# Designing a minibinder against Glaciihabitans tibetensis acylphosphatase

Target, acylphosphatase from Glaciihabitans tibetensis: MAKNPRREETIRVIRKHAVVRGQVQGSGFRYYTQTEAIRRGLRGYVRDSADGSIEVEVEGDDTTVEDLIDWLKVGPTWAKVEKVEVAERLPSGRPGFHIL

Starting binder: MVKIPVSDLDVGDYMAFLVHEVMKKYGIKGVEARAKKEDGKTYFILKSESSLEKIVKLIIEYFEEEGKDEVDEEMFEQVLESLKELLEEAKKQ

Here is the predicted structure of the unmutated complex.
């Protein structure tokens, strides 16, 4: 059962943009992010950026999106996540979670 | 350690993910896997405190059983080809 009656009564869709910094590229991070997002029913994308960071946009239920963001702060075993910078975005409604 | 070229960072990144999944499933430690680009080419690097040949054989066995449900046919063939190359390099250890 949900812990917050307000959240249980209302499903709020949000979208977040996250930049994951550290020793993160080539560690399987993109595939882990996709796996975690799909398992949680989230939409969006993940891609490697030229500056060595990983860009993630994730959309879905607000608590589920926040849980994924918290997971990004840790990442897979061989990644060394140093920082996750988060910004709000407007939901797009596009289906699927894609590796770009 | 073993180091092989792979076709691109997507293949290499997936291979790192695959190694992690297999090591986690079987509780194997002392393994590190990573893809990186050097001079416009992409390489996959596998390090292990255990026998690299045994590790790579396990990964291939797992991927042959599970991988067709995880990736499309083109990615499956590319990854399997790279894993077989990785095995051949591991045998030189």
């Amino acid at each position: 059962m949900a812990k917050n009656p307000r959240r249980e009564e209302t499903i709020r869709v949000i979208r977040k943009h996250a930049v994951v910094r550290g020793q993160v590229q080539g560690s399987g991070f993109r595939y882990y992010t996709q796996t975690e997002a799909i398992r949680r029913g989230l939409r969006g994308y993940v891609r490697d950026s030229a500056d060595g960071s990983i860009e993630v946009e994730v959309e879905g239920d607000d608590t589920t999106v926040e849980d994924l963001i918290d997971w990004l702060k840790v990442g897979p075993t061989w990644a060394k996540v140093e920082k996750v910078e988060v910004a709000e975005r407007l939901p797009s409604g596009r289906p699927g979670f894609h590796i770009l | 350690m073993v180091k092989i070229p792979v076709s691109d960072l997507d293949v290499g990144d997936y291979m790192a993910f695959l190694v992690h999944e297999v090591m986690k499933k079987y509780g194997i430690k002392g393994v590190e896997a990573r893809a990186k680009k050097e001079d416009g080419k992409t390489y996959f690097i596998l390090k292990s405190e255990s026998s690299l040949e045994k590790i790579v054989k396990l990964i291939i066995e797992y991927f042959e059983e599970e991988g067709k449900d995880e990736v499309d046919e083109e990615m499956f063939e590319q990854v399997l080809e790279s894993l077989k190359e990785l095995l051949e390099e591991a045998k030189k250890q």

All structures and effects described here come from computation, and none has been measured experimentally.

1. Q: How does F17L/A35Y affect the starting binder, our initial reference?

A: The pair is predicted to diminish binding sharply. In the reference, Phe17 of the binder's first helix lies against target Tyr31 and Tyr32, while Ala35 in its second strand forms a backbone hydrogen bond with target Gly26. The mutant cannot be placed reliably on the target. Losing the aromatic ring or crowding the strand could each be responsible.

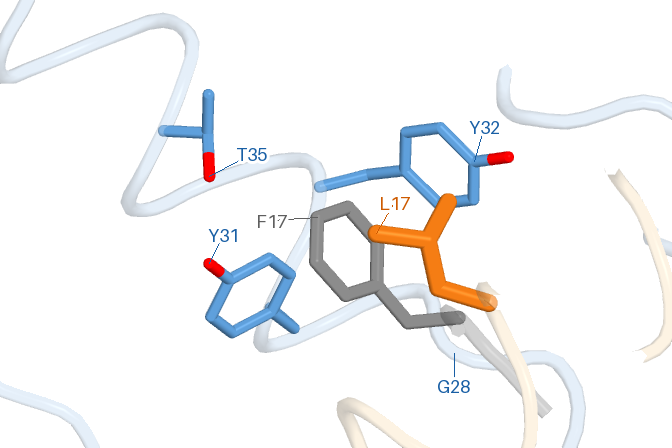
F17L near target Gly28, Tyr31, Tyr32 and Thr35, with the old side chain gray, the new one orange and target residues blue. These views use one predicted model apiece and draw its polar contacts as dashes; the discussion ignores those that don't recur across predictions.

2. Q: What does A16V do in the first helix?

A: It is predicted to boost binding. Binder Ala16 touches only target Ser27, whereas valine also reaches Gly28 and Trp78. Its added methyl groups probably fill spare room between these target loops. This mutant becomes the reference.

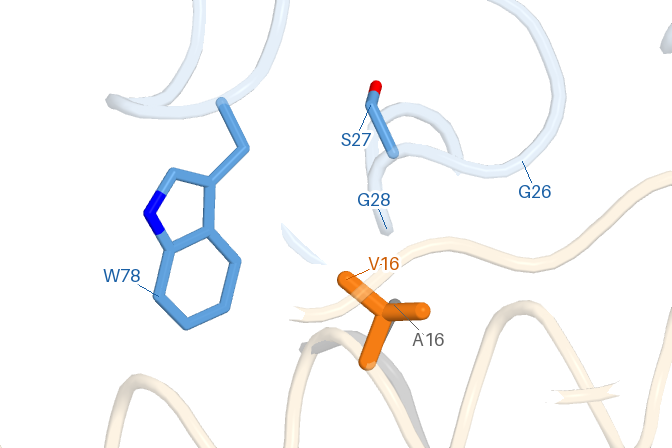
A16V with target Gly26, Ser27, Gly28 and Trp78.

3. Q: What follows from F17Y/V19S, both in the first helix?

A: This mutant is expected to be a much weaker binder. In the reference, Phe17 meets target Tyr31 and Tyr32, and Val19 meets target Trp78. Both replacements put hydroxyl groups into these largely nonpolar contacts, which may be costly. No dependable binding arrangement emerges, and their separate effects are unknown.

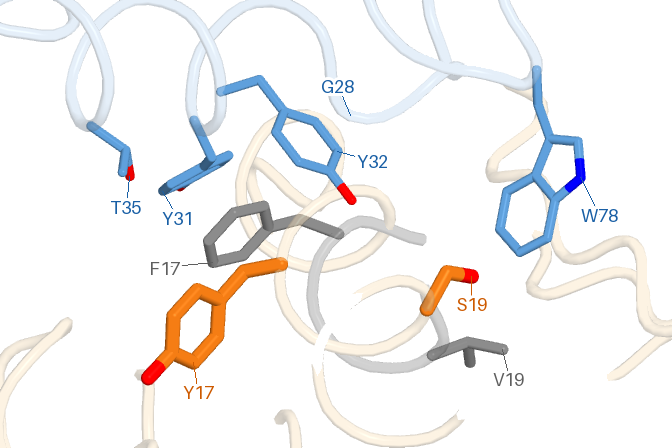
F17Y/V19S laid onto the reference pose, with target Gly28, Tyr31, Tyr32, Thr35 and Trp78.

4. Q: What is the effect of D10N in the same helix?

A: It is predicted to be deleterious. Binder Asp10 forms a salt bridge with target Arg30 and a backbone hydrogen bond to target Tyr31. Asparagine keeps the latter but offers Arg30 only a neutral hydrogen bond. Since the side chains are similar in shape, the missing charge is the likely cause.

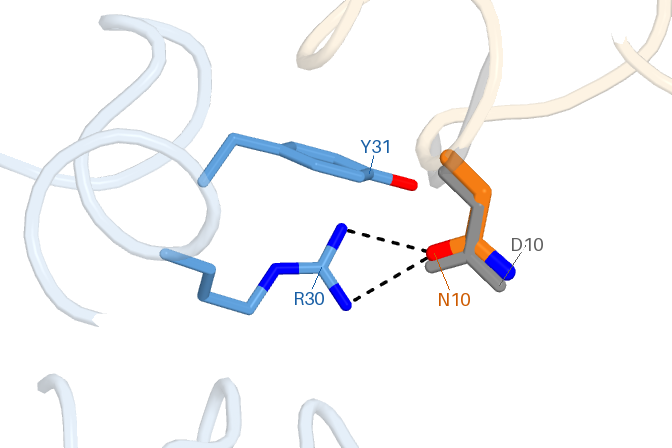
D10N with target Arg30 and Tyr31.

5. Q: How does V79A, in the third helix, fare?

A: Binding is predicted to diminish. Neither residue at this binder position makes lasting contact with the target, and binder Met23 even gains a contact with target Trp78. The contacts do not explain the result, though the smaller side chain might support the binder's fold less well.

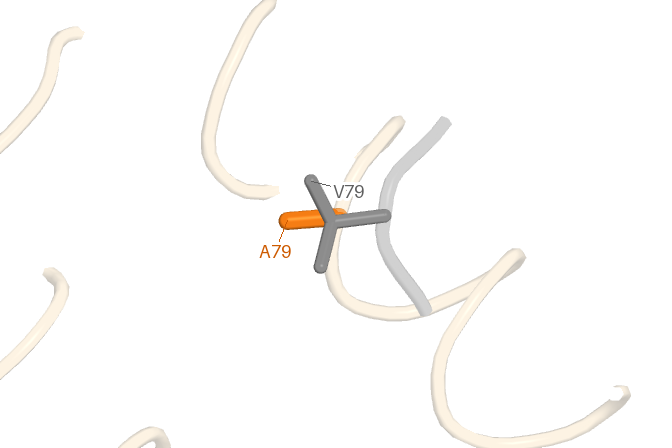
V79A, with no target residue close enough to draw.

6. Q: What happens with A35I in the second strand?

A: It is predicted to be strongly deleterious. Isoleucine still touches target Gly26, but the backbone hydrogen bond made by binder Ala35 disappears. Binder Asp13 also ends up near the similarly charged target Asp48. The branched side chain plausibly holds the strand too far away for the backbones to pair.

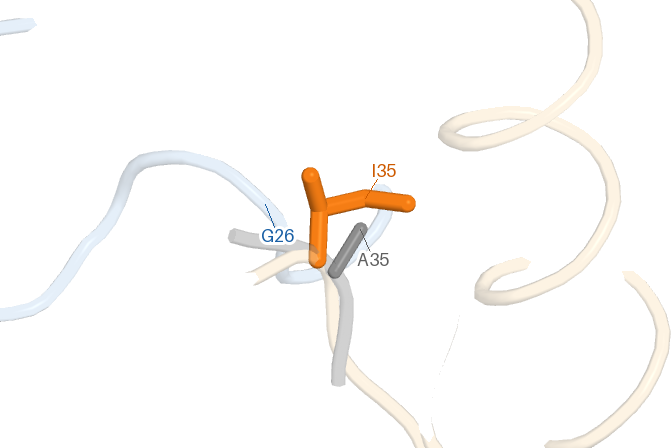
A35I with target Gly26.

7. Q: How does H20R, in the first helix, compare with the reference?

A: The mutant is expected to be a weaker binder. Binder His20 sits against target Tyr32, Thr77 and Trp78, hydrogen bonding to the tyrosine and threonine. Arginine keeps these neighbors but loses the bond to Tyr32. Its length and positive charge may suit this uncharged site poorly.

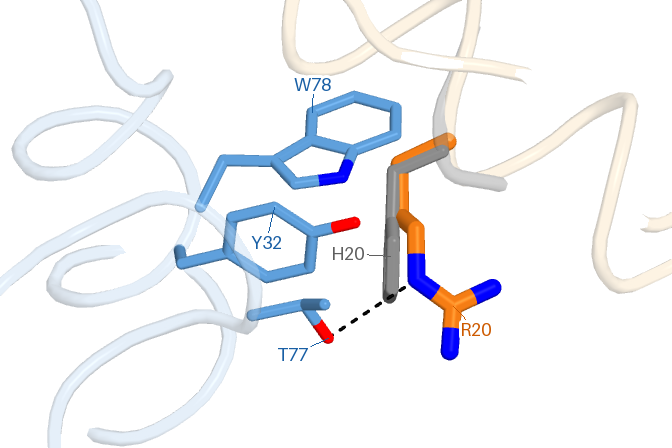
H20R with target Tyr32, Thr77 and Trp78.

8. Q: What results from F17Q/A33I?

A: Together they are predicted to diminish binding greatly. Glutamine removes the binder ring that faces target Tyr31 and Tyr32, while isoleucine adds bulk where Ala33 of the second strand meets target Trp78. The modelled complex is too uncertain to read contacts from, and this mutant cannot apportion the loss between the replacements.

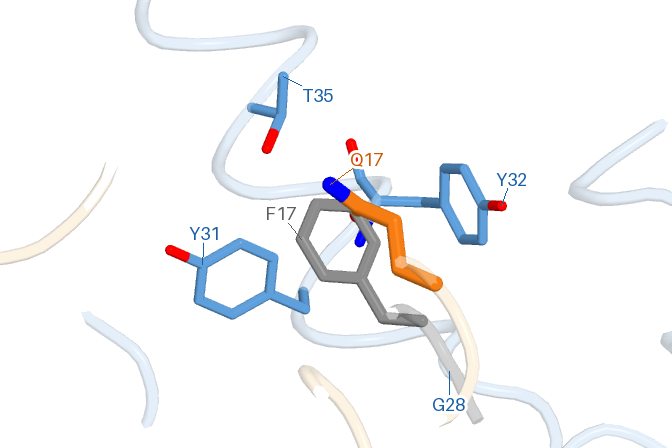
F17Q with target Gly28, Tyr31, Tyr32 and Thr35.

9. Q: What does H20Q do?

A: It is predicted to be beneficial. Binder Gln20 stays against target Tyr32 and Trp78 and keeps a hydrogen bond to target Thr77, adding another to that residue's backbone. Like arginine, it gives up the bond to Tyr32, so that loss alone cannot explain the arginine result. A flexible, neutral amide seems to fit the site better. This mutant is the new reference.

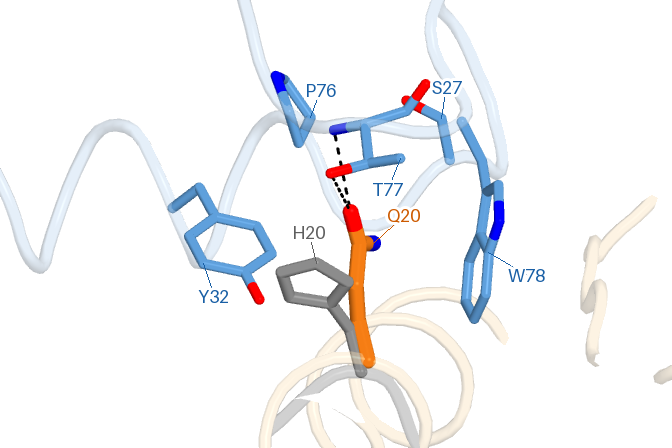
H20Q with target Ser27, Tyr32, Pro76, Thr77 and Trp78.

10. Q: What is the outcome of A33V in the second strand?

A: A far weaker binder is expected. Valine touches target Trp78 as alanine does, but binder Val19 loses its contact with that ring, and binder Asp13 comes near target Asp48. The extra bulk probably displaces the tryptophan from its seat between the binder's helix and strand.

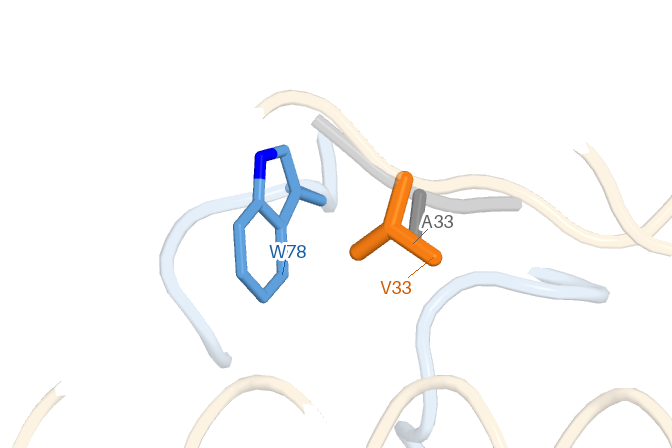
A33V with target Trp78.

11. Q: How does L9E/R34E change matters?

A: The combination is predicted to be deleterious. In the first helix, binder Glu9 keeps leucine's backbone hydrogen bond to target Arg30 but brings a negative charge near target Asp48. In the second strand, Arg34 hydrogen bonds to the backbones of target Gln25 and Trp78, whereas Glu34 merely grazes Gly26. Binder Glu32 also loses contact with Trp78, although Asp13 gains a bond to the Arg30 backbone. Repulsion, the lost bonds or both may be responsible.

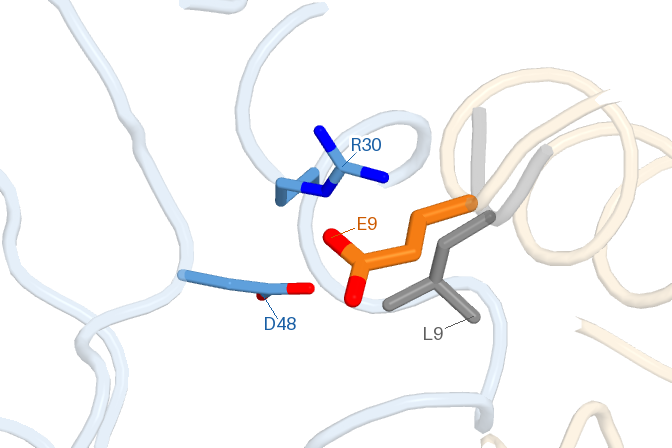
L9E with target Arg30 and Asp48.

12. Q: What comes of D8S/L9F?

A: The pair is predicted to boost binding. Binder position 8, in a loop, has no persistent target contact with either side chain. Phe9 trades leucine's backbone bond to target Arg30 for contact with target Gln25 and Gly26, and binder Asp13 and Arg34 also settle against Gly26.

The gain comes despite binder Asp10 losing its backbone bond to target Tyr31, and Asp13 loosening against target Gly28 and nearing Asp48. That approach of like charges is therefore unlikely to explain earlier losses by itself. The new ring may cover the target loop better, but neither replacement is tested alone. Both enter the reference.

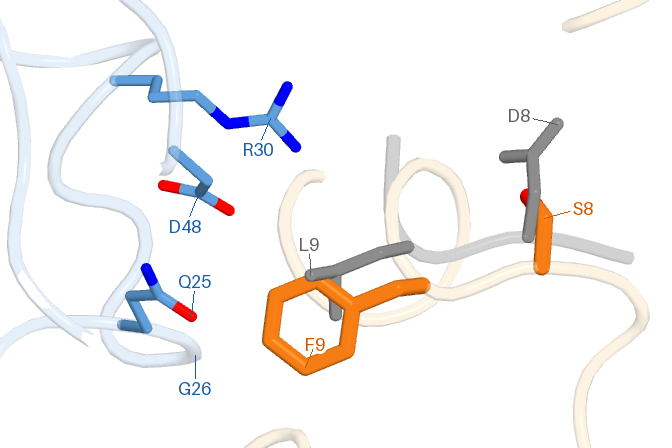
D8S/L9F with target Gln25, Gly26, Arg30 and Asp48.

13. Q: What does S50G do in a binder loop?

A: It is predicted to be neutral. Neither serine nor glycine engages the target consistently, so any added flexibility seems to matter little. The reference keeps Ser50.

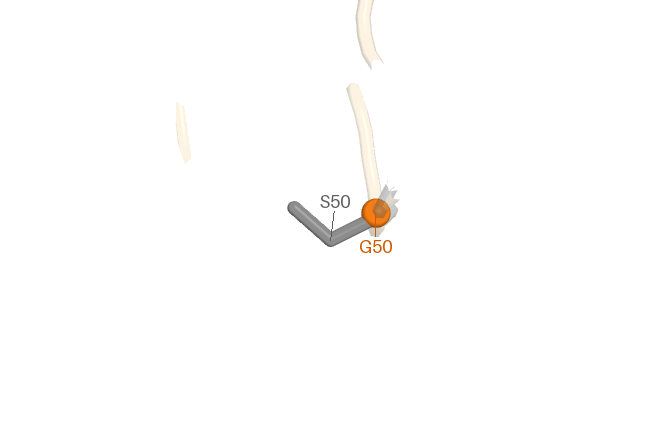
S50G, with no target residue close enough to draw.

14. Q: How does D13G, in the first helix, fare?

A: It is predicted to diminish binding severely. Binder Asp13 forms a salt bridge with target Arg30, hydrogen bonds to the backbones of Ser27 and Gly28, and touches Gly26 and Tyr31. Glycine only brushes Gly28 and Tyr31. Relief from the nearby target Asp48 and a restored backbone bond from binder Asp10 to Tyr31 apparently cannot offset the lost carboxylate. Glycine may also destabilize the helix.

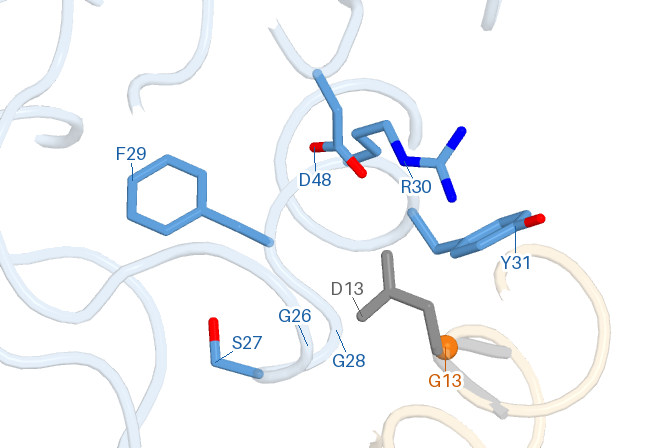
D13G with target Gly26, Ser27, Gly28, Phe29, Arg30, Tyr31 and Asp48.

15. Q: What does A33I do on its own?

A: It is predicted to be highly deleterious. Isoleucine still meets target Trp78, but binder Val16 and Val19 both lose touch with it, and binder Arg34 loses its bond to the Trp78 backbone. As with valine, a larger side chain appears to preserve its own contact at its neighbors' expense. This replacement could thus account for the result of mutant 8 without any harm from F17Q.

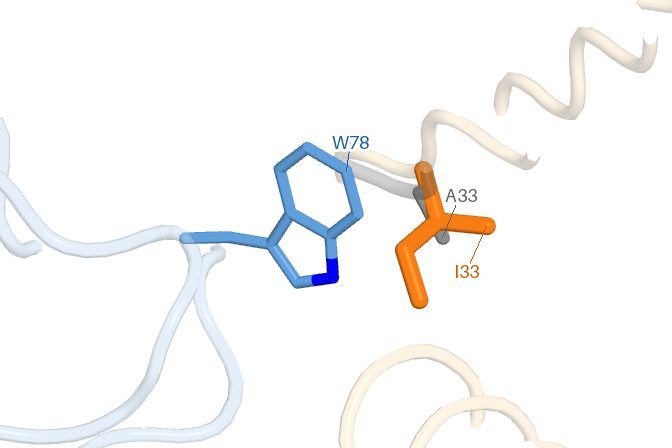
A33I with target Trp78.

16. Q: What is the effect of Q78E in the binder's third helix?

A: Predicted binding is essentially unchanged. Neither side chain has a stable target contact. Binder Asp10 regains its backbone bond to target Tyr31, and Asp13 its close contact with target Gly28, without evident benefit. The reference keeps Gln78.

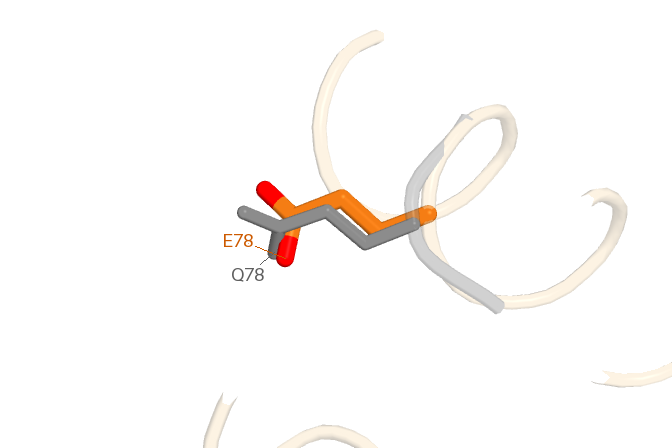
Q78E, with no target residue close enough to draw.

The best design is mutant 12, which carries D8S/L9F/A16V/H20Q. Its interface is modelled with confidence, and it is expected to be a much stronger binder than the starting design.

Final binder: MVKIPVSSFDVGDYMVFLVQEVMKKYGIKGVEARAKKEDGKTYFILKSESSLEKIVKLIIEYFEEEGKDEVDEEMFEQVLESLKELLEEAKKQ

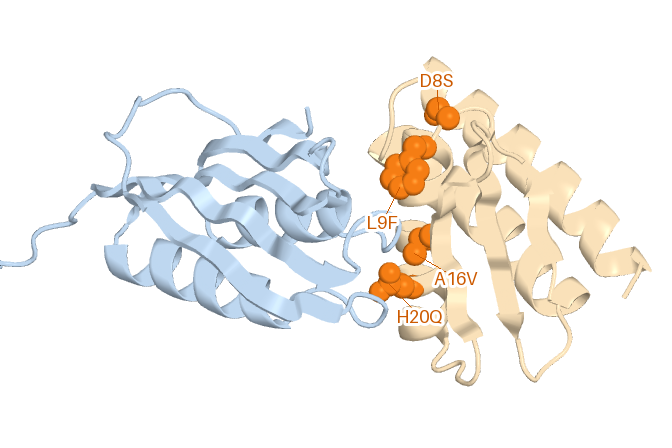
The final complex, with the target pale blue, the binder pale orange and side chains that differ from the start as orange spheres.

For this target, the predictions favor carboxylates at binder positions 10 and 13 facing target Arg30, with Asp13 also bonding to the Ser27 and Gly28 backbone. Around target Trp78 they favor closely fitted nonpolar side chains: valine at binder position 16, alanine at 33 and the retained Val19. Position 20 does best with neutral glutamine against target Tyr32 and Trp78, although its bonds to Thr77 do not persist in the final model. Alanine at 35 allows backbone pairing with target Gly26.

Support is less direct for Phe9 against target Gln25 and Gly26, Phe17 against target Tyr31 and Tyr32, and Arg34 bonding to the target backbone, because these change only in pairs. Binder Tyr14 and Glu21 also meet the target tyrosines but are untested.

The predictions argue against branched bulk at binder positions 33 and 35, arginine at 20, removing the acid at 10 or 13, and trimming Val79 even though it lies outside the interface. Adding an acid near target Asp48 may also be costly.